# Reading a nanobody interface, edit by edit

A phenylalanine sits on a loop of our target, known as Group-specific protein, and a nanobody gathers around it with residues from its framework, CDR1 and CDR2. Let's follow a ranked series of variants of that nanobody.

Here is the target: MIKVEIDEIEVRRMYLEKLKEKMKEVESELVFWDSKELMRRTCMCWNTIQDKFFFDPRFPKFKVGGKWYFPTKETREFLIEWLYEQPRY

And here is our starting binder: EVQLVESGGGLVQPGGSLTLSCAASGFSVDDKASAWYRQAPGKKRELVAGIIDEENPGYMDSVKGRFTISRDNAKNSVYLQMNSLRAEDTAVYYCATFDSSLGPGGWVWGQGTLVTVSS

Predicted structure:
Amino acid sequence: MIKVEIDEIEVRRMYLEKLKEKMKEVESELVFWDSKELMRRTCMCWNTIQDKFFFDPRFPKFKVGGKWYFPTKETREFLIEWLYEQPRY
Amino acid sequence: EVQLVESGGGLVQPGGSLTLSCAASGFSVDDKASAWYRQAPGKKRELVAGIIDEENPGYMDSVKGRFTISRDNAKNSVYLQMNSLRAEDTAVYYCATFDSSLGPGGWVWGQGTLVTVSS
Repeated sequence: MIKVEIDEIEVRRMYLEKLKEKMKEVESELVFWDSKELMRRTCMCWNTIQDKFFFDPRFPKFKVGGKWYFPTKETREFLIEWLYEQPRY
Repeated sequence: EVQLVESGGGLVQPGGSLTLSCAASGFSVDDKASAWYRQAPGKKRELVAGIIDEENPGYMDSVKGRFTISRDNAKNSVYLQMNSLRAEDTAVYYCATFDSSLGPGGWVWGQGTLVTVSS
């Protein structure tokens, strides 16, 4: 009896943990980033971004209403490709 | 209609100076990101200097302290002051301005100006 109830609670807990992981994945997707989010996602300050990749012609960027915006999917793809090209010392 | 035109390139001895100019027509460089690139023979085009919205300019390590990028919005122009020139600075220099209103990949490029540093 106790064993059956414990097993049910364990299965429910495992299901809720899995559901929570899926919800985090869905909630984390922004359509585009602003400059603050770009800095947060890359762990780089703005001067570093400017020195490293802002002027790379492949880097997707848009100035809208006086602010810079970056499409999330294309920016992630660019950043991974760019990172693999960097010197490994 | 939309155009960038570089000028000021030429032959100079090592240690010399040149000022490159980049005049825009058909659009404004104000409120845009502008940069100078260079390409030596057989090499990939590389960023030399960039300026965003009159923020602190950025430079590649090999030109820091020798080159200065600037923008004059009243003249609709971007400049590169090059001092203490070395043979390794020999390249075609390109001006570029990014204007996102021209669509995705809204870069406007100049035709380039040759800088030769040689004795």

Every structure and outcome you meet is computed by a predictive model, and none is measured in an assay. Numbering runs sequentially along each chain, without an antibody scheme, which makes our phenylalanine Phe55. Each round edits the best design so far, the incumbent, and is judged against it.

## 1. Ala35Tyr

We begin with Ala35Tyr in CDR1, where the binder's alanine rests against target Phe55. Under this edit, the interface is predicted to become weaker, so the alanine stays.

The variant has no reliable docked pose, which leaves us to infer the reason. A tyrosine ring probably cannot fit where a methyl group already meets the target.

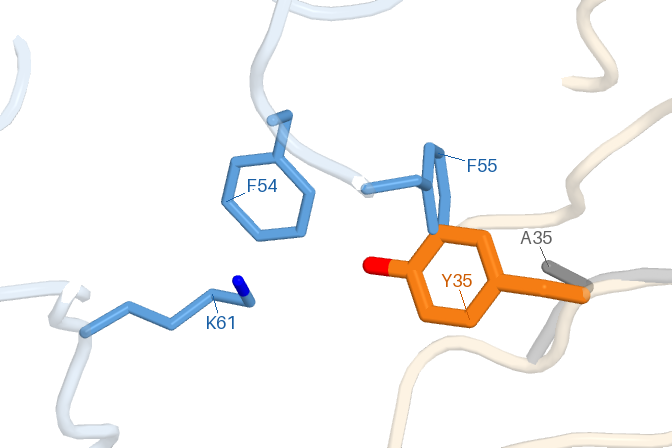
Ala35Tyr is laid onto the earlier design's pose, with the old side chain gray, the new one orange, and target Phe54, Phe55 and Lys61 blue. The close-ups each come from a single predicted structure, whose polar contacts are dashed; a bond that most other predictions lack is treated as absent in the text.

## 2. Asp53Trp

Asp53Trp replaces a CDR2 aspartate that makes no consistent contact with the target. Predicted binding deteriorates, and we keep the aspartate.

The variant cannot be placed with confidence, and contacts don't explain the loss. Added bulk or the missing charge may disturb the loop.

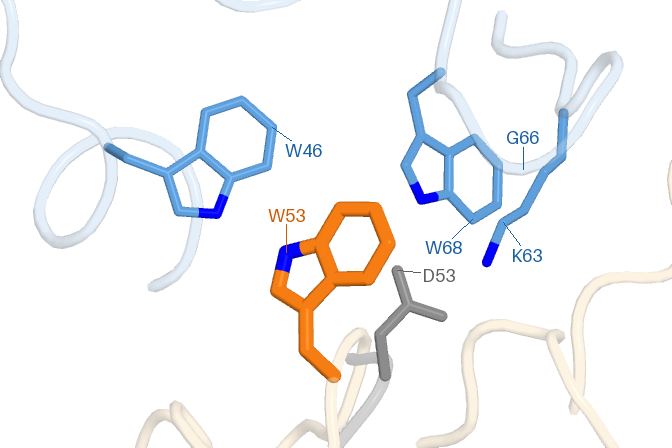
Asp53Trp is shown with target Trp46, Lys63, Gly66 and Trp68.

## 3. Ala33Ile

Now take Ala33Ile, at a CDR1 alanine nestled among target Phe54, Phe55 and Trp68. The computed outcome for binding is a decline, and the incumbent stands.

No trustworthy pose emerges. Isoleucine suits aromatic neighbors chemically, but its branched side chain is probably too large for this space.

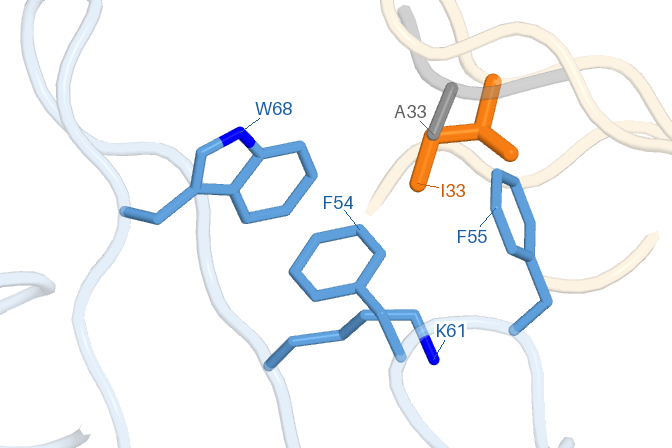
Ala33Ile is shown with target Phe54, Phe55, Lys61 and Trp68.

## 4. Asp31Tyr

Asp31Tyr changes a CDR1 aspartate that lies against target Lys63, forming a salt bridge and a backbone hydrogen bond. The modelled association is disfavored relative to the incumbent, so the edit is dropped.

Where this variant sits is uncertain. A neutral tyrosine cannot pair charges with the lysine, which is the likely cost.

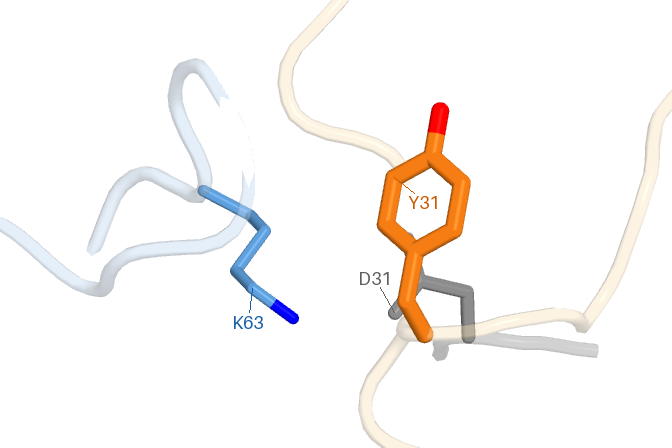
Asp31Tyr is shown with target Lys63.

## 5. Ser28Thr

Ser28Thr adds a methyl group to a CDR1 serine with no lasting hold on the target. Predicted affinity is maintained, and the incumbent remains.

Threonine makes no lasting contact either, so this conservative edit probably falls outside the working interface.

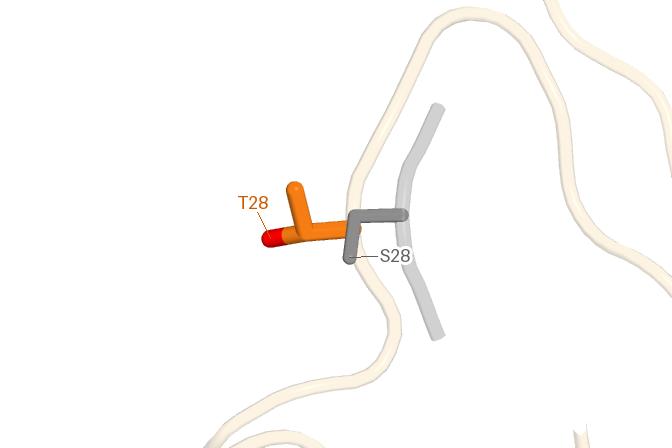
Ser28Thr is shown, with no target residue close enough to draw.

## 6. Tyr59Met

In CDR2, Tyr59Met replaces a tyrosine that only grazes target Asp51. The interface is predicted to become neither stronger nor weaker, and we keep the tyrosine.

Methionine grazes the same aspartate, while binder Ala33 loses its packing against target Phe55. The tyrosine ring seems to contribute little.

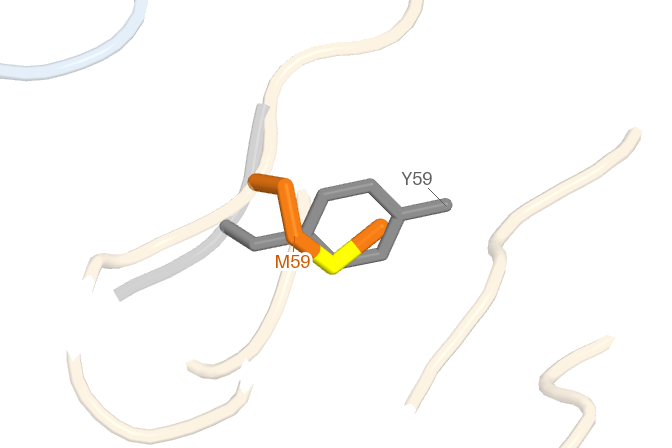
Tyr59Met is shown, with no target residue near enough to appear.

## 7. Phe98Asp

We move to CDR3 for Phe98Asp, where the binder's phenylalanine leans on target Lys61 and Trp68. Modelled binding deteriorates, and the incumbent holds.

You might expect a salt bridge to the lysine, but there is no dependable pose to support one. Losing the ring's packing, and perhaps partly burying a charge, probably costs too much.

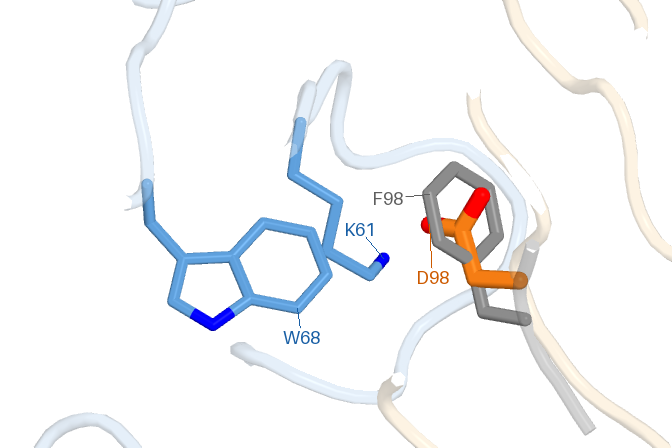
Phe98Asp is shown with target Lys61 and Trp68.

## 8. Phe98His

Phe98His replaces the same phenylalanine, with its contacts to target Lys61 and Trp68. The predicted outcome is an improvement, and this variant becomes the incumbent.

Histidine gives up the packing on Trp68, but still lies against Lys61 and hydrogen bonds to its backbone. Binder Pro104 now meets target Pro60 and Phe62 and forms a backbone-to-backbone hydrogen bond with Lys61, while binder Ala33 loses its packing against target Phe55. Unlike aspartate, histidine offers a polar group within a flat ring, which may help seat CDR3 along the target.

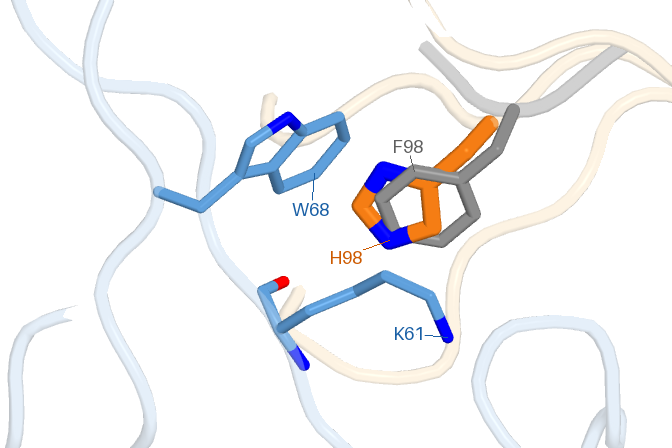
Phe98His is shown with target Lys61 and Trp68.

## 9. Ser34Tyr

Ser34Tyr enlarges a CDR1 serine that just brushes target Phe55. The computed association is strongly disfavored relative to the incumbent, so the serine stays.

No convincing pose results. The serine lies between two alanines that face the target, so it may point into the nanobody, where a tyrosine could distort the binding surface.

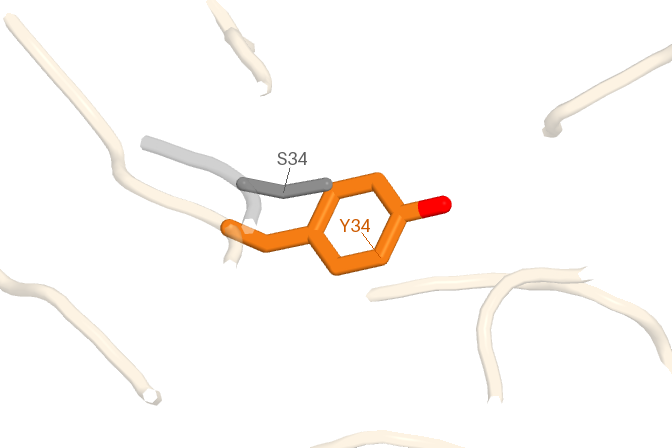
Ser34Tyr is shown, with no target residue within drawing range.

## 10. Gly50Ala

Gly50Ala alters a CDR2 glycine in faint contact with target Gln50 and Phe55. Predicted affinity decreases sharply, and we retain the glycine.

The variant has no well-defined placement. Perhaps even a methyl group crowds the target's phenylalanine, or perhaps the binder's backbone needs glycine's freedom here.

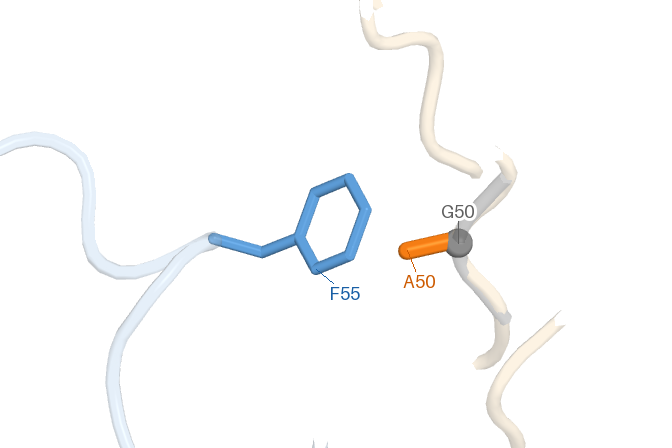
Gly50Ala is laid onto the earlier design's pose, with target Phe55.

## 11. Gly58Tyr

Gly58Tyr changes another CDR2 glycine, this one skimming target Gln50 and Asp51. The interface is expected to be about as strong as before, so the incumbent stays.

Tyrosine lies against Asp51 and hydrogen bonds to it, and binder Trp107 gains contact with target Lys61. However, binder Asn56 loses its backbone hydrogen bond to target Gln50. The gains and the loss plausibly cancel.

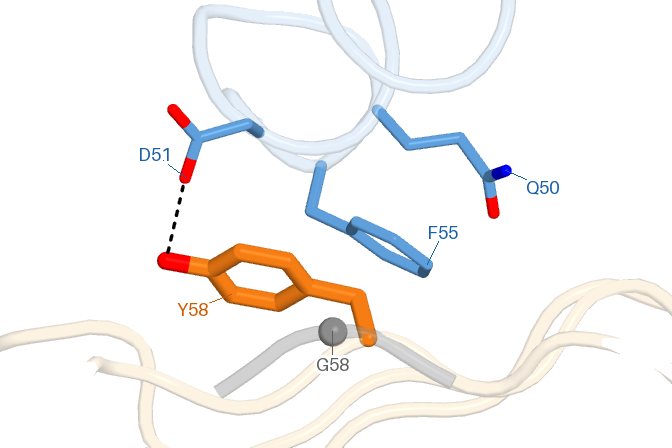
Gly58Tyr is shown with target Gln50, Asp51 and Phe55.

## 12. Gly105Phe

Gly105Phe puts a ring on a CDR3 glycine that scarcely reaches target Pro57. Predicted binding improves, and the edit joins His98 in the new incumbent.

The phenylalanine spreads across target Arg58, Phe59 and Pro60. This loop apparently offers an open surface that a ring can cover and glycine leaves unused.

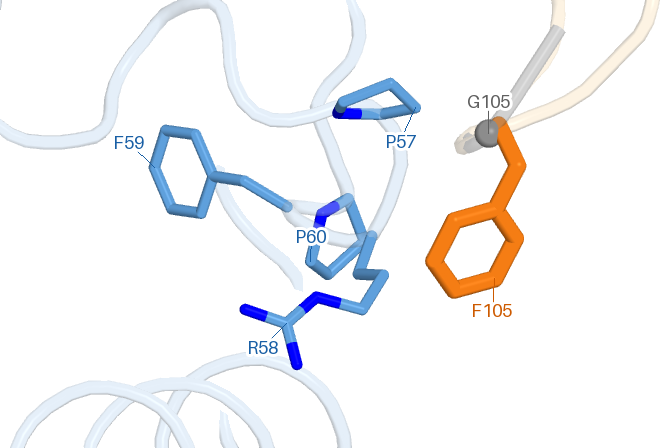
Gly105Phe is shown with target Pro57, Arg58, Phe59 and Pro60.

## 13. Ser100Ile

Ser100Ile replaces a CDR3 serine that touches target Phe62 and hydrogen bonds to the backbone of target Lys63. The modelled outcome is a large decline, and the edit is discarded.

Isoleucine keeps the Phe62 contact but has no hydroxyl for the hydrogen bond. Binder Phe105 also trades target Phe59 for Glu74. The likeliest cost is a target backbone group left without its partner.

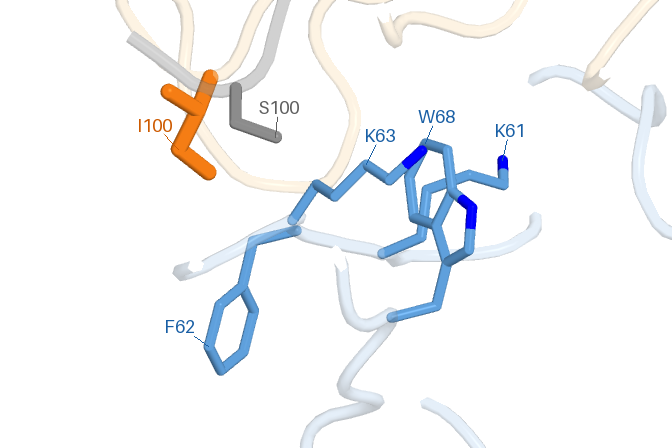
Ser100Ile is shown with target Lys61, Phe62, Lys63 and Trp68.

## 14. Pro57Thr

Pro57Thr concerns the binder's own Pro57, a CDR2 residue with no persistent target contact. The predicted association is on par with the incumbent, which we keep.

Threonine lightly brushes target Gln50 and Asp51. Binder Tyr37 gains packing with target Pro57, as does binder Asn56 with target Gln50, and binder Tyr59 adds a backbone hydrogen bond to target Asp51. Meanwhile, binder Ala33 and Ile52 lose packing with target Phe54 and Trp68, respectively. Contacts seem to shift without net benefit.

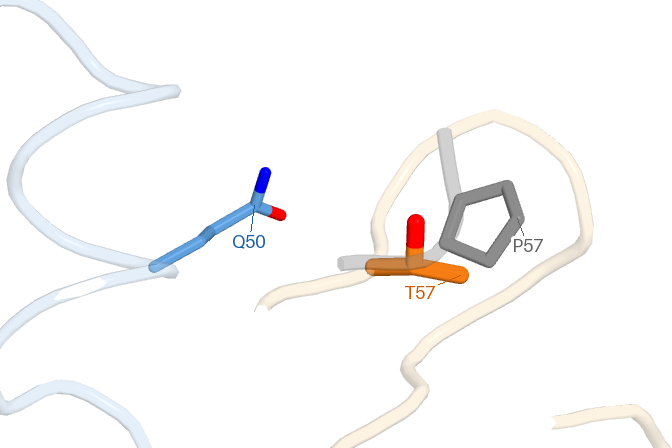
Pro57Thr is shown with target Gln50.

## 15. Trp107Met

Trp107Met removes a CDR3 tryptophan that rests on target Phe55 and Pro57. Computed affinity decreases, so the tryptophan stays.

Methionine finds no stable contact. It is hydrophobic too, but its slim, flexible chain probably cannot cover this loop as the broad indole does.

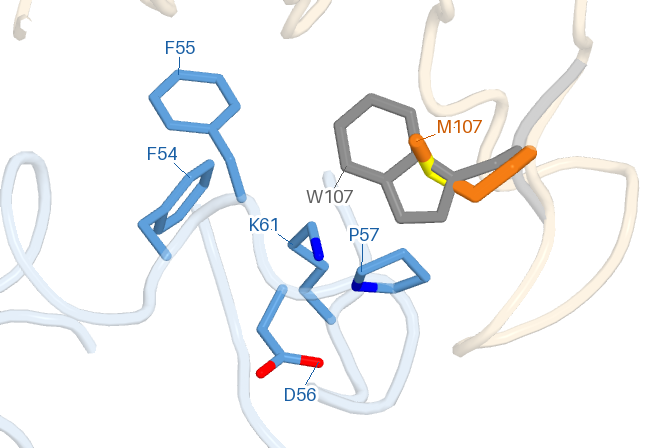
Trp107Met is shown with target Phe54, Phe55, Asp56, Pro57 and Lys61.

## 16. Phe105Trp

Phe105Trp enlarges the CDR3 ring that lies across target Arg58, Phe59 and Pro60. Under this edit, the interface is predicted to become stronger, and we have a new incumbent.

Tryptophan keeps the packing with Arg58 and Pro60, exchanges Phe59 for target Glu74, and hydrogen bonds to the backbone of Arg58. The likely advantage is that indole combines a broad face with an NH donor, which phenylalanine lacks.

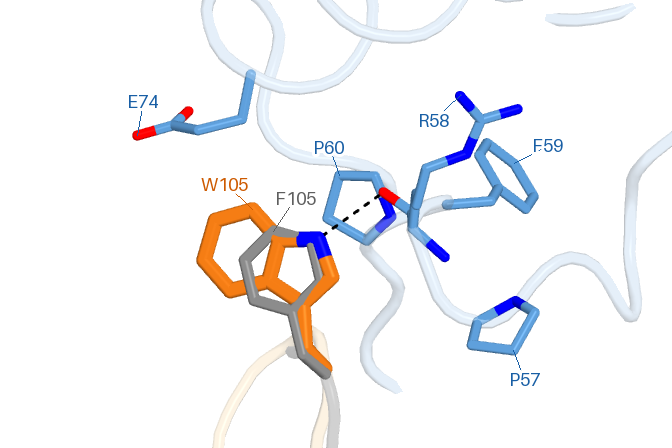
Phe105Trp is shown with target Pro57, Arg58, Phe59, Pro60 and Glu74.

## What this target wants

The best design of the series carries Phe98His/Gly105Trp relative to the start: EVQLVESGGGLVQPGGSLTLSCAASGFSVDDKASAWYRQAPGKKRELVAGIIDEENPGYMDSVKGRFTISRDNAKNSVYLQMNSLRAEDTAVYYCATHDSSLGPWGWVWGQGTLVTVSS

It ranks far above the starting design in predicted binding, and its modelled interface is moderately confident.

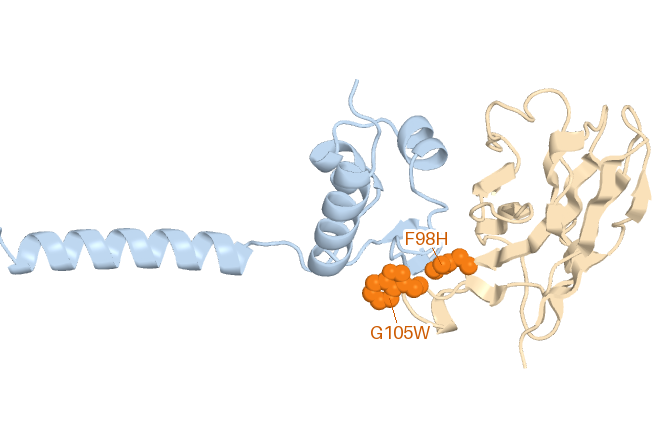
The whole final complex shows the target in pale blue and the binder in pale orange, with the Phe98His/Gly105Trp side chains as orange spheres.

So what should you take away? Around the target's Phe54, Phe55 and Trp68, the predictions favor small binder residues: Ala33, Ser34, Ala35 and Gly50. Binder Leu47 and Ile52 supply hydrophobic contact with target Phe55, and binder Tyr37 hydrogen bonds to its backbone, though no round tests those three.

Along target Lys61 to Lys63, they favor well-placed polar groups. Binder Asp31 supplies a salt bridge, while the His98 ring, the Ser100 hydroxyl and the Pro104 backbone all hydrogen bond to the target's backbone. Over the target loop from Phe55 to Pro60, they favor broad aromatics, with tryptophan the best of those tried at binder positions 105 and 107.

The edits tried at binder positions 28, 57, 58 and 59 make little predicted difference, but tryptophan at 53 is disfavored even though the aspartate there has no consistent contact. Above all, the predictions favor a binder that avoids extra bulk at 33, 34, 35 and 50, preserves the polar partners of target Lys63, and keeps its rings at 98, 105 and 107.